Biochemist: The target is pseudoazurin from Alphaproteobacteria: MFKTVSAALVAMLVFAGQASAADHVVEMLNRGSNGQPMQFEPAFLKIEPGDTVTFKSVQPGHNVISIDGMMPDGAKPFKSQVSKDFTITFERSGVYGYKCLPHYGMGMVGVIQVGDDTSNLEAAKGVRAPGRAGALFKELFGQVSG

The starting design is a 75-residue minibinder: DLSYEQKLEIMLEMFESIMPFIEGPPDEVGIEDAEEMIELFEEEFGNGENPRIRRRTRRRVRRLRRRLRRVRRRR

Structural biologist: All structures here are predicted, and the binding outcomes are computed from them rather than measured.

Biochemist: What does E16S do in the binder's first helix?

Structural biologist: It is predicted to be helpful. The starting design cannot be placed reliably on the target, and in this candidate Ser16 makes no lasting contact, so any benefit from removing the charge is probably indirect. This becomes the parent sequence, the one that further mutations build on.

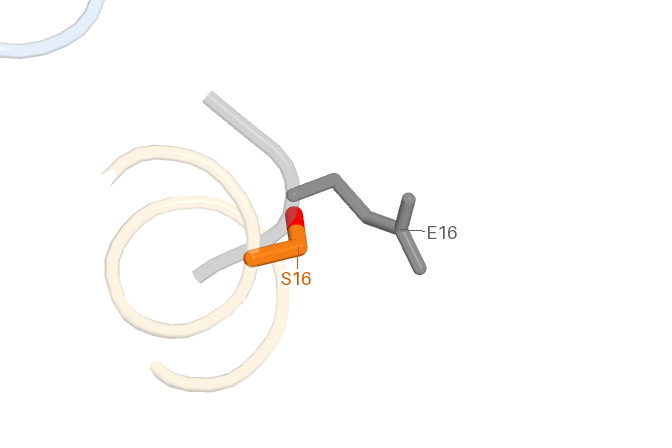
E16S, with no target residue near enough to draw; close-ups show old side chains in gray, new ones in orange and target residues in blue. Dashes in these pictures mark polar contacts in a single prediction; some don't hold up in repeat predictions, and the text doesn't count them.

Biochemist: And E44A, in the second helix?

Structural biologist: Predicted affinity rises sharply. Glu44 has no stable partner, whereas Ala44 rests against the target's Val82. The binder's Glu13 also gains packing against target Met38 and His103. A small nonpolar side chain plausibly suits the valine better than a carboxylate, which prefers to stay in water. The parent sequence now carries E16S/E44A.

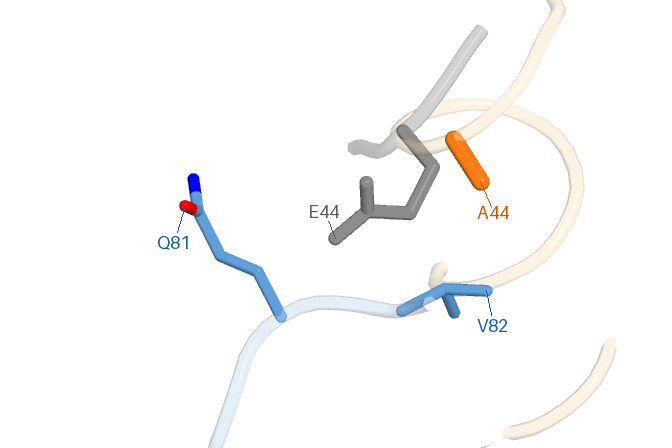
E44A beside target Gln81 and Val82.

Biochemist: How does D27E fare, in the loop between those helices?

Structural biologist: It is predicted to be harmful. Asp27 forms a salt bridge with target Arg128, which Glu27 fails to keep, and binder Phe21 leaves target Gly105. The charge is unchanged, so side-chain length seems to matter.

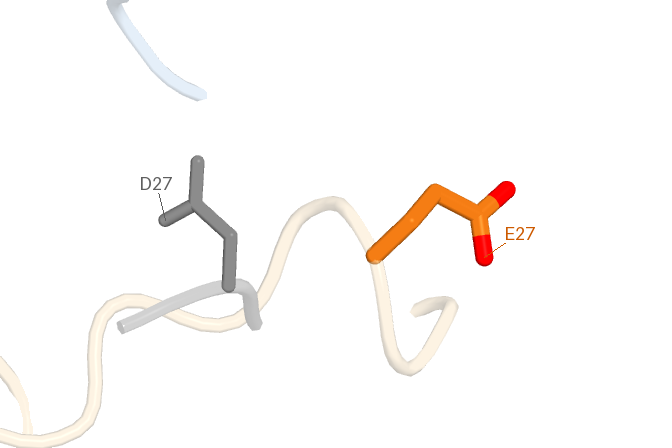
D27E, with the earlier binder laid onto the new pose and no target residue close enough to show.

Biochemist: What about the pair D27E/A44E?

Structural biologist: Predicted affinity falls steeply. In the parent sequence, Asp27 pairs with target Arg128 and Ala44 meets target Val82, but this candidate has no dependable docking arrangement. It does worse than D27E alone, consistent with the value of alanine at 44.

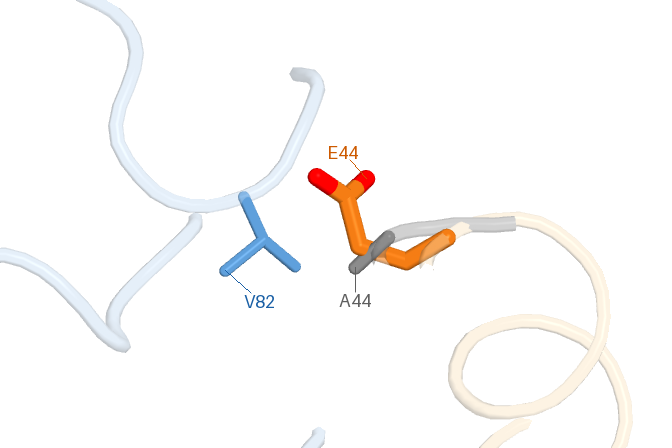
The A44E mutation of D27E/A44E, with target Val82.

Biochemist: What happens with P25I in the loop?

Structural biologist: It is predicted to be very harmful. Neither residue holds onto the target, yet the interface shifts. Binder Met14 and Asp33 gain contacts with target Gly61 and Leu101, while binder Glu13, Phe21 and Asp27 lose target Met38, Gly105 and Arg128, respectively. Proline restricts the backbone, so it may hold the loop in a shape that positions its neighbours.

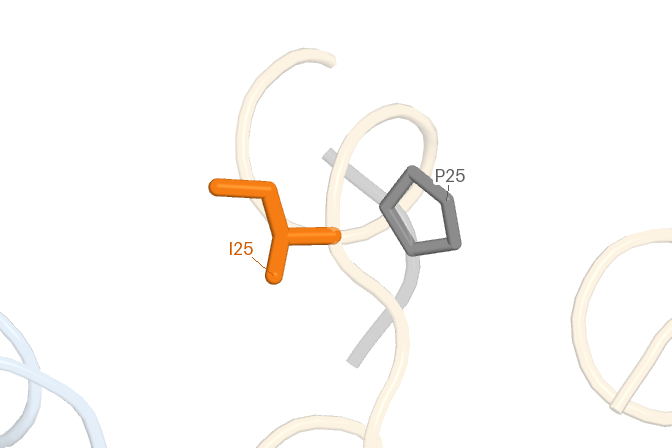
P25I, with the earlier binder superimposed on the new pose and no target residue within drawing range.

Biochemist: And E13S, in the first helix?

Structural biologist: Predicted affinity falls a long way. Glu13 lies against target Met38 and His103 and hydrogen-bonds to the histidine, while serine only grazes His103, probably for lack of reach. New packing appears elsewhere, including binder Met37 on target Pro102, but contacts with target Gly105, Tyr104 and Arg128 are lost.

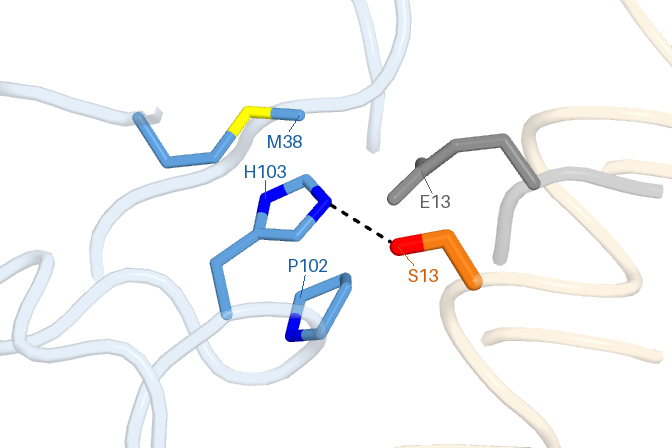
E13S with target Met38, Pro102 and His103.

Biochemist: What does E39D do in the second helix?

Structural biologist: This mutation is predicted to be harmful. Neither acid has a steady target partner, but binder Glu13 loses target Met38, and the salt bridge from binder Asp27 to target Arg128 disappears. The contacts don't explain how the effect spreads.

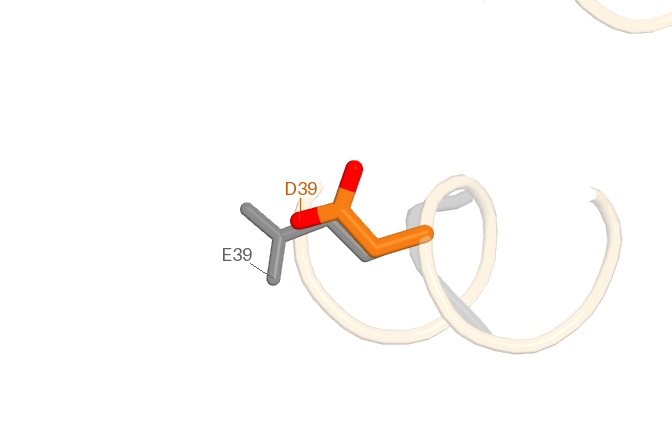
E39D, with no target residue near enough to appear.

Biochemist: How about G30D, in the same helix?

Structural biologist: Predicted affinity falls. Position 30 makes no consistent contact either way. Binder Asp33 trades target Tyr104 for Leu101, and the binder loses its hold on target Gly105 and Arg128. Glycine's small size or backbone freedom may help arrange the nearby loop.

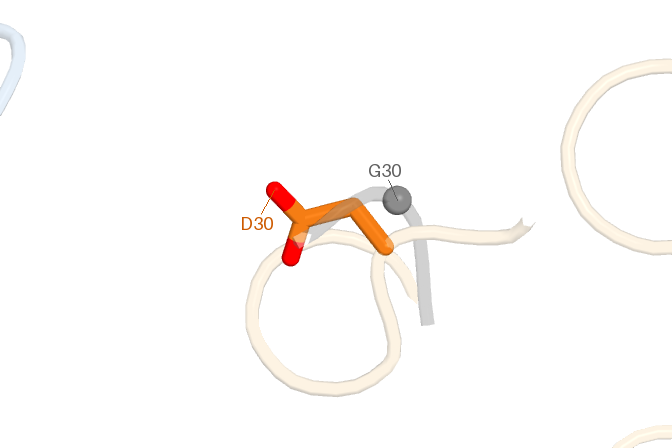
G30D, with no target residue in drawing range.

Biochemist: And F41L/A44E, both in the second helix?

Structural biologist: Together they are predicted to be very harmful. Position 41 has no stable target contact before or after. Glu44 keeps alanine's packing on target Val82 and adds a hydrogen bond to its backbone, and gains elsewhere include a salt bridge from binder Glu36 to target Lys99. However, binder Glu13 and Phe21 lose target Met38 and Gly105. New polar contacts evidently need not improve a candidate.

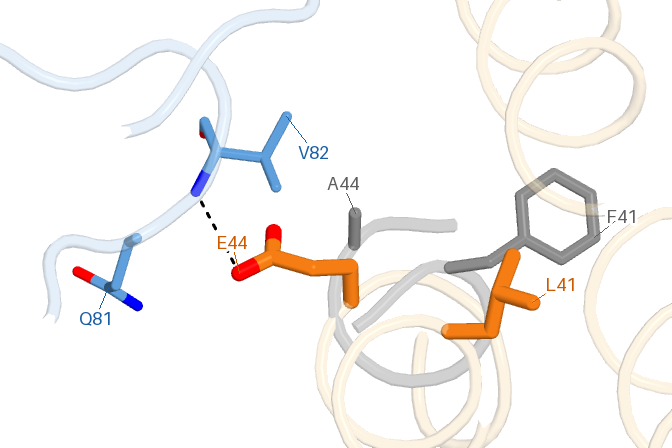
F41L/A44E with target Gln81 and Val82.

Biochemist: What comes of G30D/A44E?

Structural biologist: Predicted affinity falls sharply. The candidate cannot be docked with confidence, so its contacts are unknown. Gly30 has no steady partner to lose, but Ala44 sits on target Val82, and replacing it probably explains the larger drop than with G30D alone.

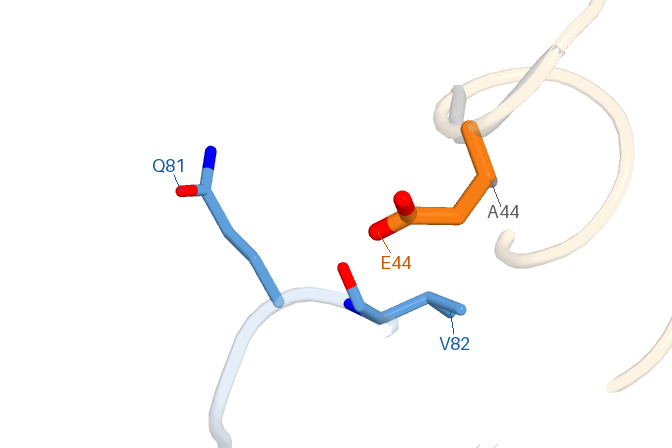
The A44E mutation of G30D/A44E, laid onto the parent sequence's pose, with target Gln81 and Val82.

Biochemist: And E42K/A44E?

Structural biologist: That pair is predicted to be strongly harmful. Position 42, in the second helix, makes no lasting contact with either charge. Glu44 again touches target Val82 and bonds to its backbone, while binder Asp27 and Asp33 lose target Arg128 and Tyr104. Accommodating glutamate may shift the binder, though the charge reversal's share cannot be separated out.

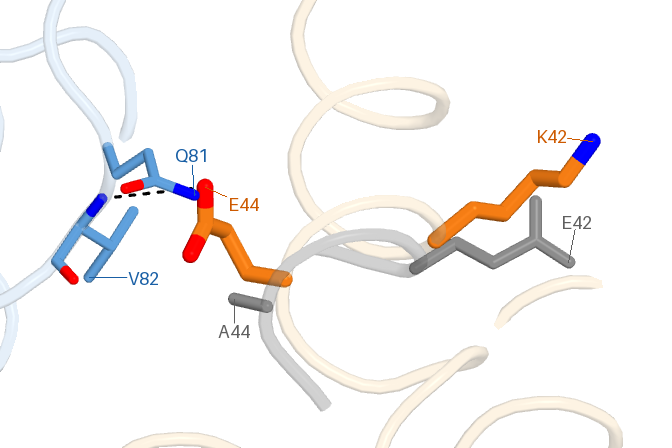
E42K/A44E with target Gln81 and Val82.

Biochemist: What does V29E do, early in the second helix?

Structural biologist: Predicted affinity falls greatly. Val29 has no regular target contact, and Glu29 only brushes target Val127 and Arg128. The binder gains packing at target Gly61, Leu101 and Lys79 but loses it at Met38, Gly105 and Tyr104. Placing an acid near an arginine does not guarantee a salt bridge.

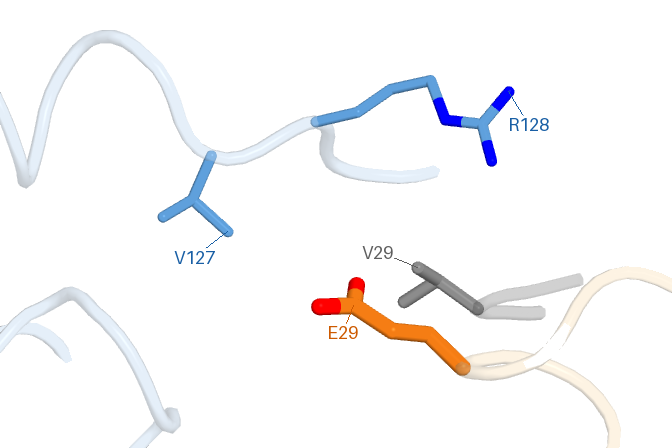
V29E with target Val127 and Arg128.

Biochemist: How does E13K fare?

Structural biologist: It is predicted to be very harmful. Where Glu13 engages target Met38 and His103, lysine leaves the binder without a trustworthy placement. Lysine is long, but its charged amine cannot accept a hydrogen bond, which may be what the histidine needs.

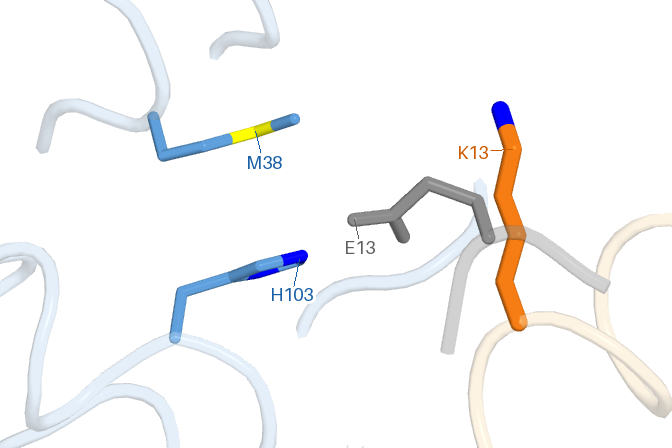
E13K with target Met38 and His103.

Biochemist: What about I10Y, in the first helix?

Structural biologist: Predicted affinity falls steeply. Ile10 rests on target Pro60, and with tyrosine no convincing complex emerges. The aromatic ring may be too bulky to fit against that target loop.

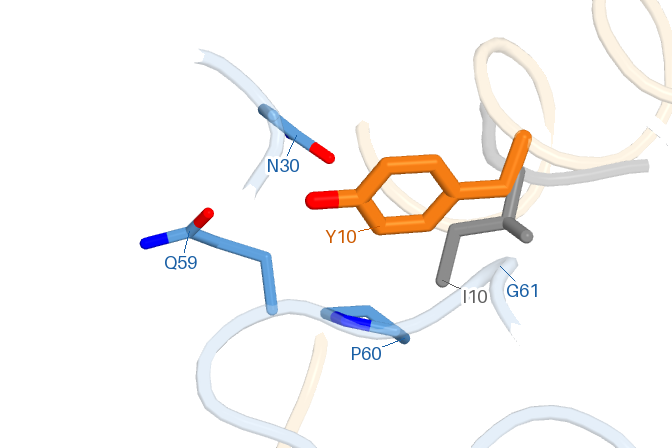
I10Y with target Asn30, Gln59, Pro60 and Gly61.

Biochemist: And E13I?

Structural biologist: It is predicted to be strongly harmful, and the binder's position becomes uncertain. Isoleucine could in principle pack against target Met38, but it cannot replace glutamate's hydrogen bond to target His103. Taken with serine and lysine, this suggests that the position needs both reach and a hydrogen-bond acceptor.

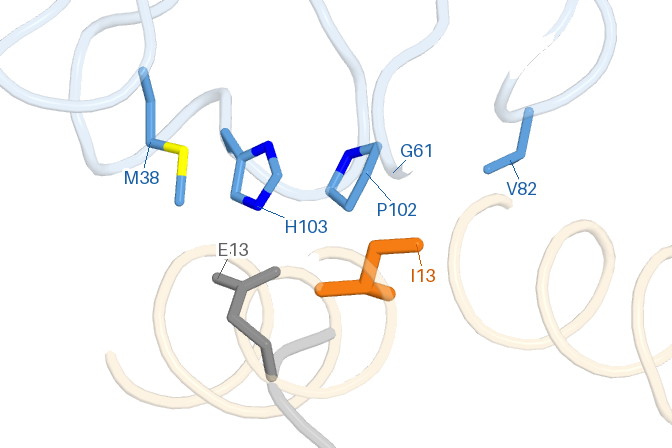
E13I laid onto the parent sequence's pose, with target residues including Met38, Pro102 and His103.

Biochemist: What happens with I10V/S17A, both in the first helix?

Structural biologist: Predicted affinity rises. Val10 keeps isoleucine's contact with target Pro60, and Ala17, like serine, only skims target Pro102, His103 and Met106. Binder Met14 gains packing on target Gly61, though P25I produces that contact too, so it is no sufficient explanation. Valine may allow a closer fit and alanine may steady the helix, but neither mutation is tested alone. Both enter the parent sequence.

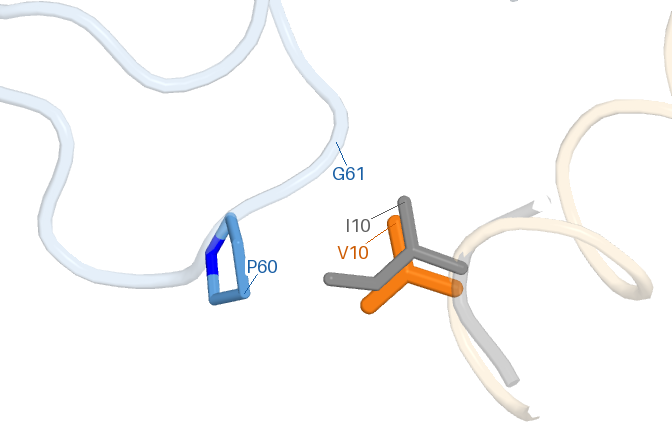
The I10V mutation of I10V/S17A, with target Pro60 and Gly61.

Biochemist: Which candidate is best overall?

Structural biologist: The one carrying I10V/E16S/S17A/E44A, which has a confidently modelled interface and is predicted to bind far better than the starting design: DLSYEQKLEVMLEMFSAIMPFIEGPPDEVGIEDAEEMIELFEEAFGNGENPRIRRRTRRRVRRLRRRLRRVRRRR

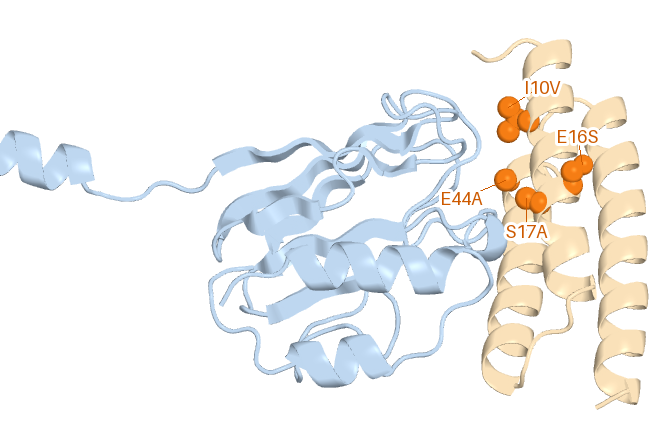
The whole final complex, with the target pale blue, the binder pale orange and side chains that differ from the start as orange spheres.

Biochemist: So what does this target want from a binder?

Structural biologist: The predictions favor nonpolar packing against the target's loops, supported by precisely placed acids. Binder Leu2 and Val10 cover target Pro60, binder Met14 meets target Gly61, Val82 and Pro102, and binder Phe21 lies against target Gly105 and Pro130. From the binder's second helix, Met37, Leu40 and Ala44 together cover the target patch of Val82, Leu101 and Pro102.

Among the binder's acids, Glu13 hydrogen-bonds to target His103 and packs against it and Met38. Binder Asp27, Asp33 and Glu36 form salt bridges with target Arg128, Lys99 and Lys79, respectively. Of these contact positions, only 10, 13, 27 and 44 are probed by mutation, so the roles of the others rest on the modelled structure.

The predictions favor a modest aliphatic side chain at binder position 10, glutamate at 13, aspartate at 27 and alanine at 44, with Ser16 and, alongside Val10, Ala17. They disfavor tyrosine at 10, glutamate at 27 or 44, and serine, lysine or isoleucine at 13. They also favor keeping the binder's Pro25, Val29, Gly30 and Glu39, since even residues without a steady target contact can influence how the rest of the interface fits.